Interviewer: The target is GTP--adenosylcobinamide-phosphate guanylyltransferase from Alphaproteobacteria.

Target sequence: MTGFSALVLAGSRGGADPVADYAGVPHKALIRLEGRTLLARVVEALREAGASRIAVIGGHPDVRAEAARLGVEPLDEAAGPSLSVLAGARSVGTPLLVTTADHALLDAAWVRRFLDDTPAGLDVAALVASRAAVEAAAPTTQRTWLRLSDGDWSGCNLFYLANDRALAVIDLWRRVEAERKRPWKMAQILGPGMLLRYATRRLSLRDAAIRLGRLAGVNAAIVETPYGLASVDVDKPADLDLVRRIVGEA

Starting minibinder: EEEFEKLYRALMEEVEDPEDAKKLKRLYEKSESGDSNDFSDFAYDFVYGLLKVFFFYYFDDDDFFN

Designer: Every structure, gain, loss and neutral effect here is computed rather than measured.

Interviewer: The first mutant changes binder Leu7 to Phe and Tyr57 to Arg. Leu7 touches target Trp184 and Leu195, and Tyr57 target Pro81. Does the modelled complex tighten or loosen?

Designer: Neither, so the starting design remains the reference. Phe7 reaches further, and Arg57 pairs with target Asp233 but nears target Arg143. Gains and costs may cancel.

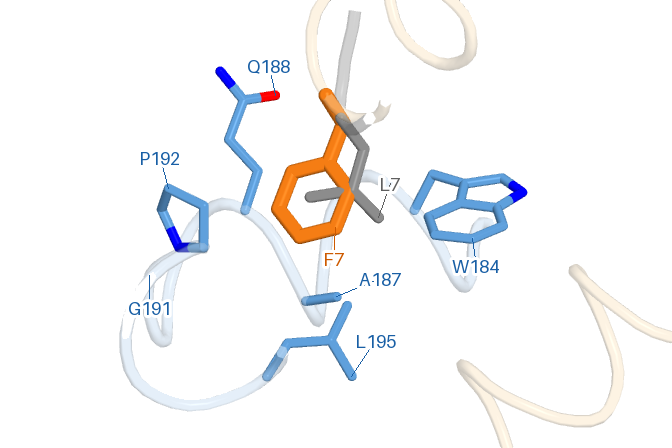
Leu7 to Phe near target Trp184 and Leu195, with the old side chain gray, the new orange and target residues blue. Only one of the repeated predictions is pictured each time, with dashes for its possible hydrogen bonds; only those that persist from model to model count as bonds in the text.

Interviewer: Should Glu14 to Ser with Phe46 to Ile go into affinity maturation? Glu14 meets target Pro192 and Gly193; Phe46 covers target Leu190, Met194, Leu195 and Tyr198.

Designer: No; predicted binding suffers. The binder has no reliable placement, so contacts cannot explain why.

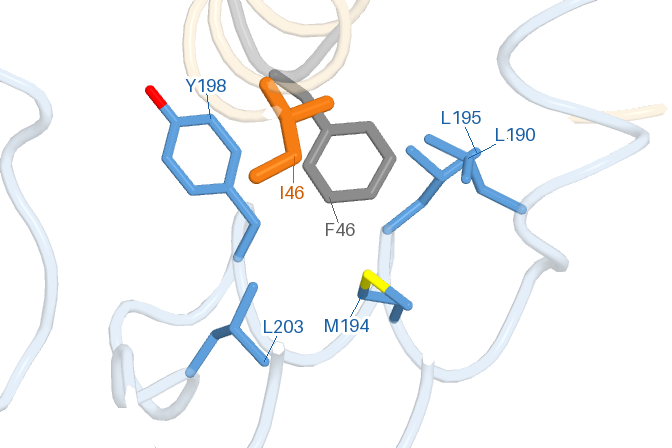
Phe46 to Ile, with target Leu190, Met194 and Tyr198.

Interviewer: Ala43 to Val and Phe55 to Gly? Ala43 touches target Trp184, and loop residue Phe55 target Trp173 and Val176. Stronger or weaker?

Designer: Stronger, as predicted, and this becomes the reference. Val43 meets target Pro183, while Gly55 makes little contact. Glycine's flexibility may help neighboring Phe56 reach target Pro81.

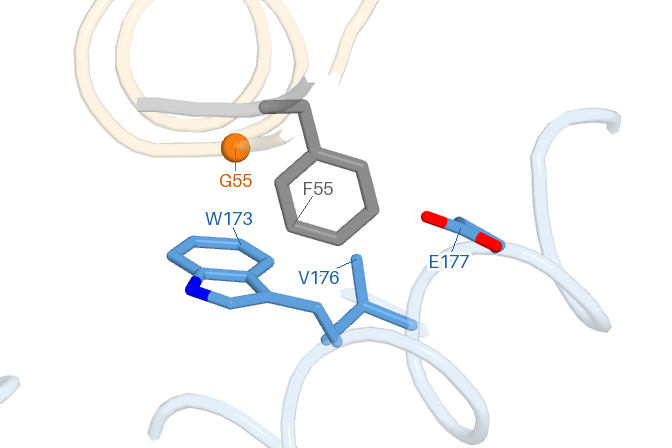
Phe55 to Gly, with target Trp173 and Val176.

Interviewer: Which way does predicted affinity move with Leu11 to Val and Ser40 to Arg? Leu11 rests on target Pro192, Leu195 and Leu196; Ser40 has no stable partner.

Designer: Upward, and both carry forward. Val11 keeps those partners, and Arg40 finds none. The smaller valine may let the first helix settle closer, since binder Ala10 now touches target Pro192.

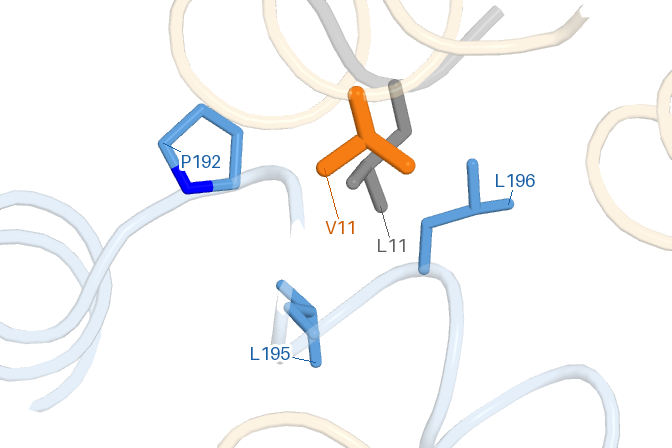
Leu11 to Val, with target Pro192, Leu195 and Leu196.

Interviewer: What do Glu3 to Asp, Phe39 to Trp and Leu50 to Thr do? Glu3 touches target Trp184, Phe39 target Leu195, and Leu50 only grazes a hydrophobic patch.

Designer: They strengthen predicted binding and join the reference. Asp3 and Trp39 keep those partners, while Thr50 settles against target Leu190 and Leu212. Its compact shape may fit better, but the credit cannot be divided.

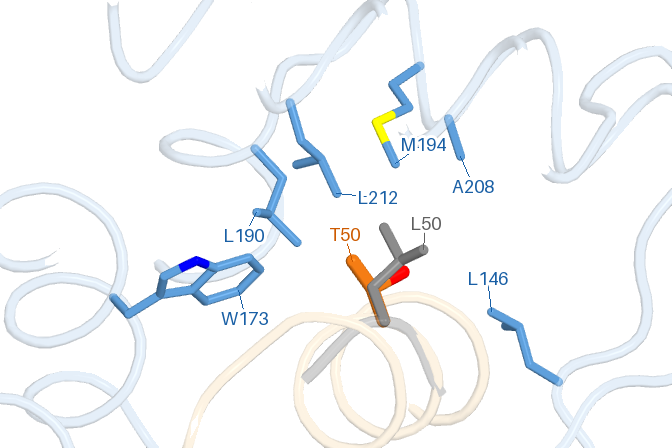
Leu50 to Thr, with target Leu190, Met194 and Leu212.

Interviewer: Do Asp3 to Ser, Asp20 to Gln and Phe56 to Leu tighten the complex? Asp3 touches target Trp184, Asp20 pairs with target Arg202, and Phe56 sits among target Val85, Phe159 and Trp173.

Designer: The modelled complex loosens greatly. Ser3 hydrogen-bonds to target Trp184, and Leu56 shifts toward target Leu9 and Val98. Neutral Gln20 loses the salt bridge, a plausible cost.

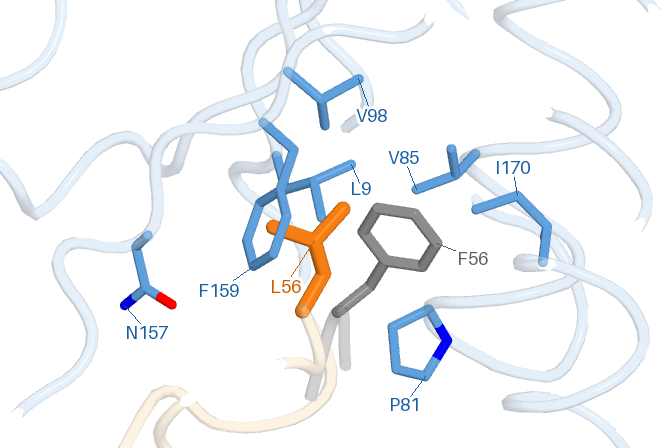
Phe56 to Leu, with target Leu9, Val98 and Phe159.

Interviewer: Should Glu14 to Asp, Asp20 to Leu, Phe46 to Tyr and Leu51 to His advance? The old residues touch target Pro192, Arg202, Met194 and Trp173, respectively.

Designer: No; predicted binding is far weaker. Tyr46 and His51 keep their partners but add polarity beside hydrophobic residues. Shorter Asp14 hardly reaches the target, and Leu20 forfeits the salt bridge. Any could contribute.

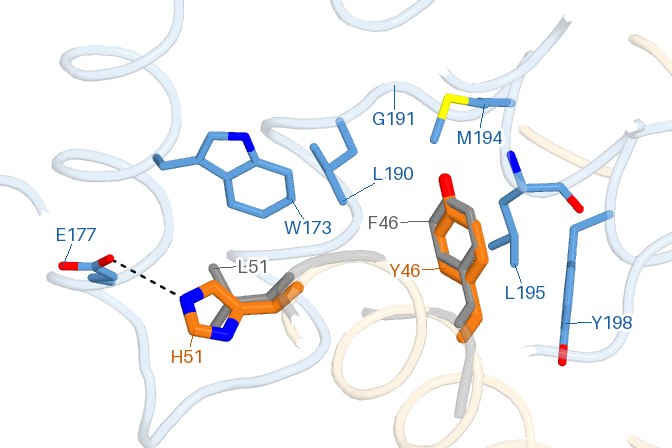
Phe46 to Tyr and Leu51 to His, with target Trp173, Met194 and Tyr198.

Interviewer: Glu1 to Asp with Tyr58 to Asp: stronger or weaker? Glu1 brushes target Trp184. Tyr58 lies against target Leu9, Pro81 and Thr100 and hydrogen-bonds to target Gly11's backbone.

Designer: Weaker in the model. Asp1 has no lasting contact, and Asp58 only skims target Arg13. Losing the ring's contacts may matter in this setting.

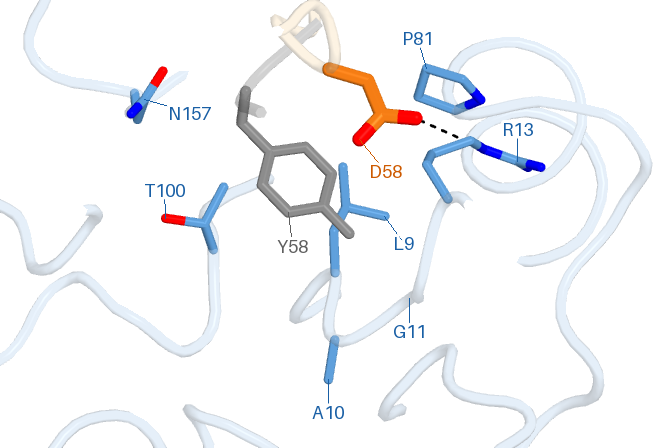
Tyr58 to Asp, with target Leu9, Arg13 and Pro81.

Interviewer: Where does affinity go with Val11 to Tyr and Phe56 to His? Val11 touches target Pro192, Leu195 and Leu196; Phe56 occupies the pocket by target Phe159.

Designer: Sharply downward, by prediction. Tyr11 hydrogen-bonds to the target backbone but leaves Leu196, and His56 bonds to target Pro81 and Ser82. The new bonds may not repay putting polar groups on greasy surfaces.

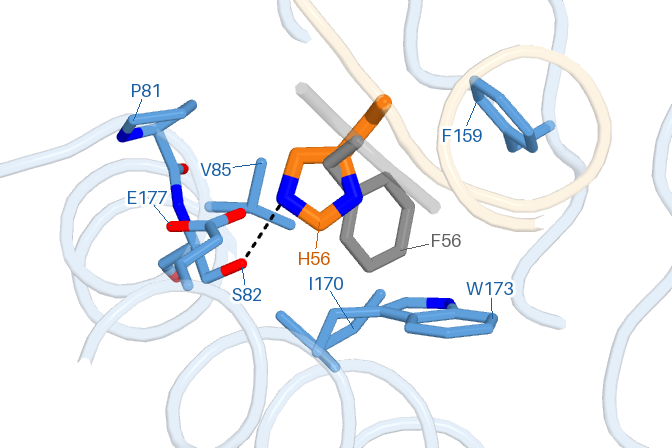
Phe56 to His, with target Pro81, Ser82 and Phe159.

Interviewer: What about Asp3 to Met, Phe54 to Met and Phe65 to Val? Asp3 touches target Trp184, Phe54 a pocket including target Trp173, Leu212 and Ile222, and Phe65 target Pro183 and Met186.

Designer: They weaken predicted binding. Met3 keeps its partner, Met54 no longer reaches target Ile222, and Val65 disengages. Reduced hydrophobic coverage is a likely cause.

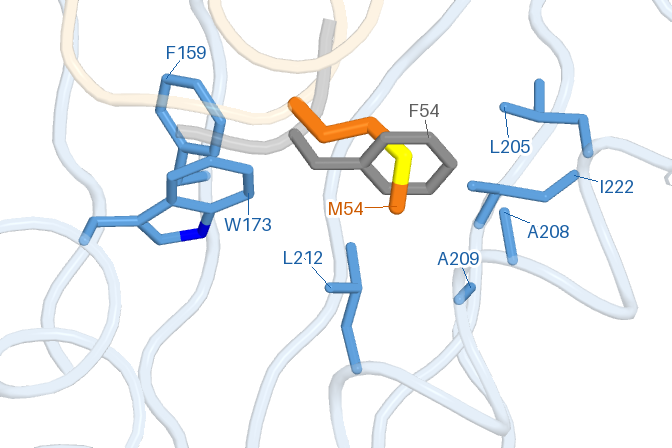
Phe54 to Met, with target Trp173, Leu212 and Ile222.

Interviewer: Do Val53 to Tyr and Asn66 to Trp tighten or loosen things? Val53 touches target Leu146; terminal Asn66 grazes target Arg180 and Lys181.

Designer: They loosen the modelled complex considerably. Tyr53 spreads onto target Trp153 and Ser154, and Trp66 relocates toward target Leu9 and Pro81. The extra bulk may disrupt the loop, as binder Tyr58 loses target Leu9.

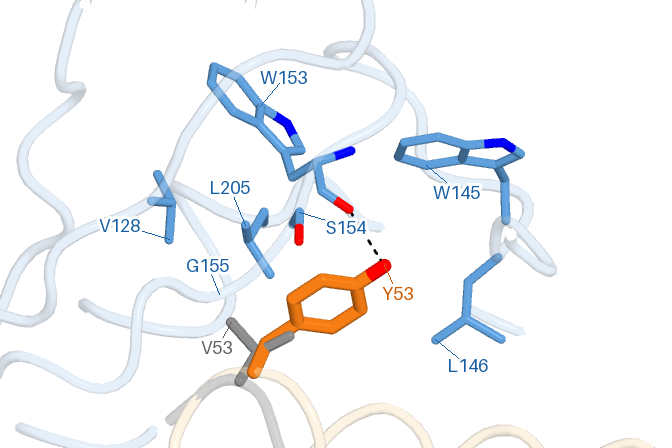
Val53 to Tyr, with target Leu146, Trp153 and Ser154.

Interviewer: Should Glu2 to Tyr, Leu7 to Phe, Leu24 to Ala and Phe65 to Asn go forward? Glu2 and Leu7 touch target Trp184, Leu24 brushes target Leu196, and Phe65 covers target Pro183 and Met186.

Designer: No; computed binding drops steeply. Tyr2 keeps target Trp184, Phe7 leaves it, Ala24 stays marginal, and Asn65 detaches. Phe7 appeared in a neutral mutant earlier, so suspicion falls more on the others, including another lost ring at 65.

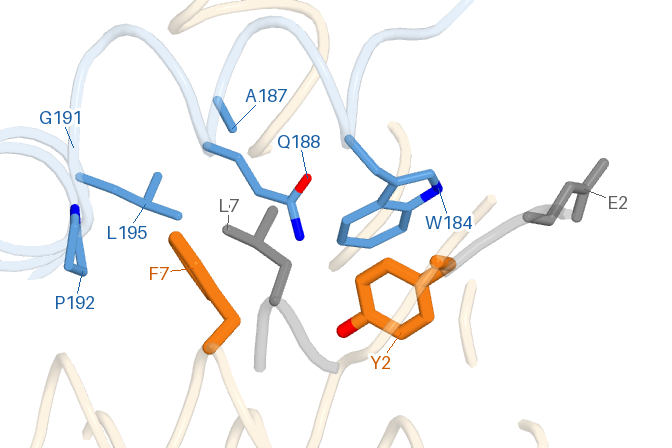
Leu7 to Phe and Glu2 to Tyr, with target Trp184, Gln188 and Leu195.

Interviewer: Ala10 to Ile, Asp20 to Leu and Phe64 to Tyr: stronger or weaker? Ala10 touches target Pro192, Asp20 pairs with target Arg202, and Phe64 meets target Arg180 and Met186.

Designer: Much weaker, the model says. Ile10 keeps its partner, Tyr64 loses its contacts, and Leu20 touches target Arg202 without balancing its charge. That missing salt bridge is a recurring suspect.

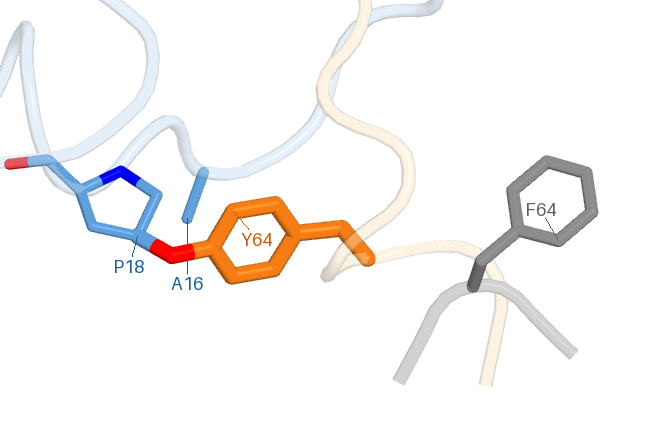
Phe64 to Tyr, with the old binder overlaid on the new pose, near target Ala16 and Pro18.

Interviewer: Which way with Glu14 to Asp and Val47 to Leu? Glu14 touches target Pro192 and Gly193; Val47 sits against target Pro183, Met186, Ala187 and Leu190.

Designer: Predicted affinity falls a long way. Asp14 only skims target Leu196, and Leu47 loses target Leu190. Aspartate may be too short, or leucine the wrong shape.

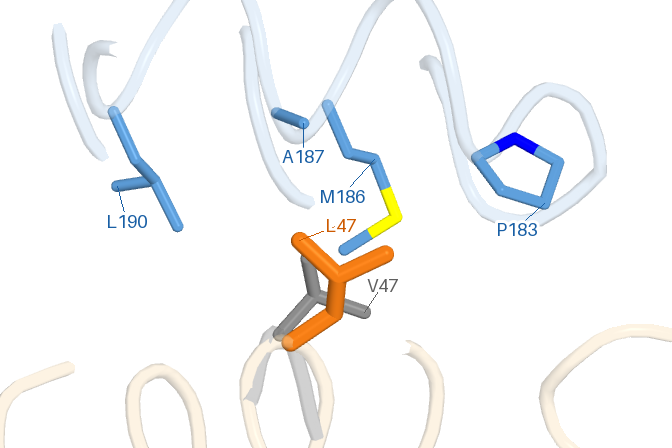
Val47 to Leu, with target Met186, Ala187 and Leu190.

Interviewer: What do Phe4 to Arg, Ser31 to Met, Phe42 to Leu and Tyr58 to Asp do? Phe4 touches target Pro183 and Trp184, Ser31 nothing steadily, Phe42 target Tyr198 and Ala199, and Tyr58 target Leu9, Pro81 and Thr100.

Designer: They strengthen predicted binding, giving a new reference. Arg4, Met31 and binder Trp39 all touch target Trp184, Leu42 keeps its partners, and binder Asp3 pairs with target Arg182. Asp58 sits near like-charged target Asp235 and featured in a weaker mutant, so the other substitutions probably outweigh it.

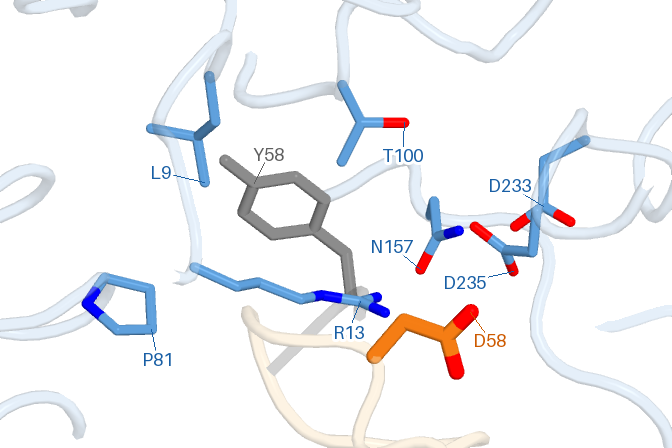
Tyr58 to Asp, with target Arg13, Asp233 and Asp235.

Interviewer: Do Phe56 to Pro and Phe64 to Ala tighten the complex? Phe56 now touches target Val85, Phe159 and Trp173, and Phe64 target Pro183 and Met186.

Designer: The modelled complex is about unchanged, and the reference stays. Pro56 keeps only target Phe159, and Ala64 just brushes target Arg180. Neither ring seems essential here, which cautions against blaming these positions for earlier losses.

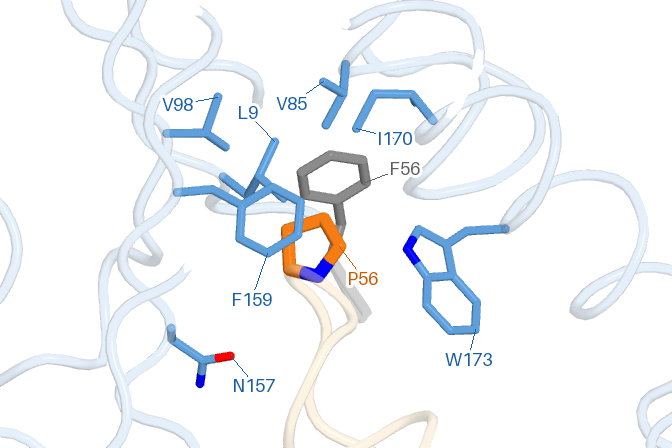
Phe56 to Pro, with target Val85, Phe159 and Trp173.

Interviewer: Should Asp3 to Glu and Val11 to Lys advance? Asp3 meets target Arg182 and Trp184; Val11 covers target Pro192, Leu195 and Leu196.

Designer: No; predicted binding is badly undermined. Glu3 keeps the salt bridge but leaves target Trp184, and Lys11 hardly reaches target Pro192. A charge probably suits that hydrophobic patch poorly, and neighboring binder residues lose contacts too.

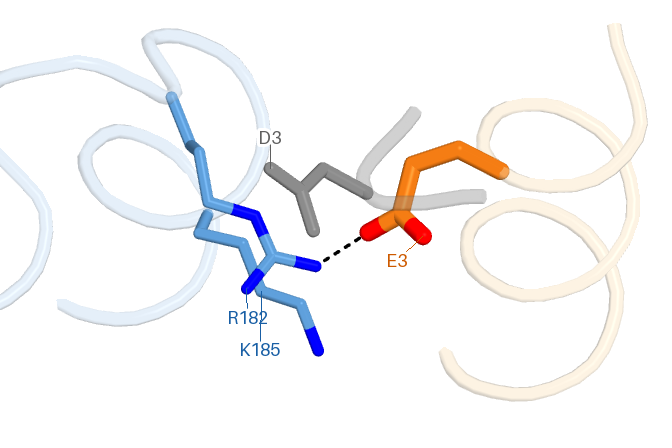
Asp3 to Glu, with the old binder overlaid on the new pose, near target Arg182 and Lys185.

Interviewer: Which design comes out best?

Designer: The reference that gained Arg4, Met31, Leu42 and Asp58. It is predicted to bind far better than the start, with a confidently modelled interface.

Final sequence: EEDREKLYRAVMEEVEDPEDAKKLKRLYEKMESGDSNDWRDLVYDFVYGTLKVFGFYDFDDDDFFN

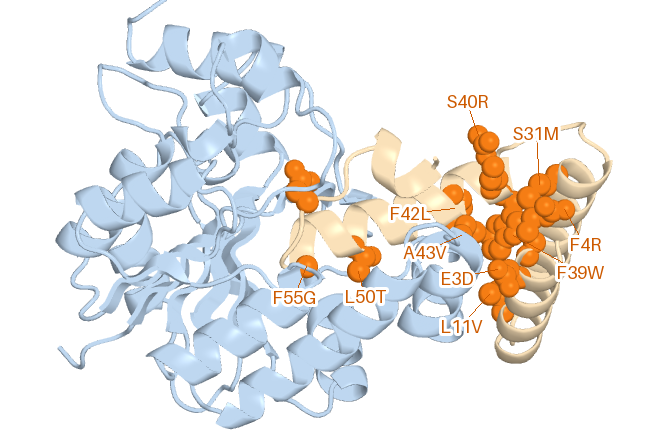
The final complex, target pale blue and binder pale orange, with side chains that differ from the start as orange spheres.

Interviewer: What does this target want from a binder?

Designer: The predictions favor well-fitted hydrophobic side chains. The first helix offers Leu7 and compact Val11 to the target surface around Leu195. The third supplies Phe46 against target Met194, small branched residues at 43, 47, 50 and 53, and Phe54 in the pocket by target Trp173. Binder Arg4, Met31 and Trp39 gather around target Trp184. At the edges, they favor Asp20 facing target Arg202, an acid at 3 facing target Arg182, and glutamate's reach at 14.

They disfavor bulky polar or charged residues at 11, neutralizing 20, shortening 14, enlarging 47 or 53, and removing the ring at 65, while positions 56 and 64 look more forgiving in the final design. Because substitutions always came in groups, each preference remains an inference.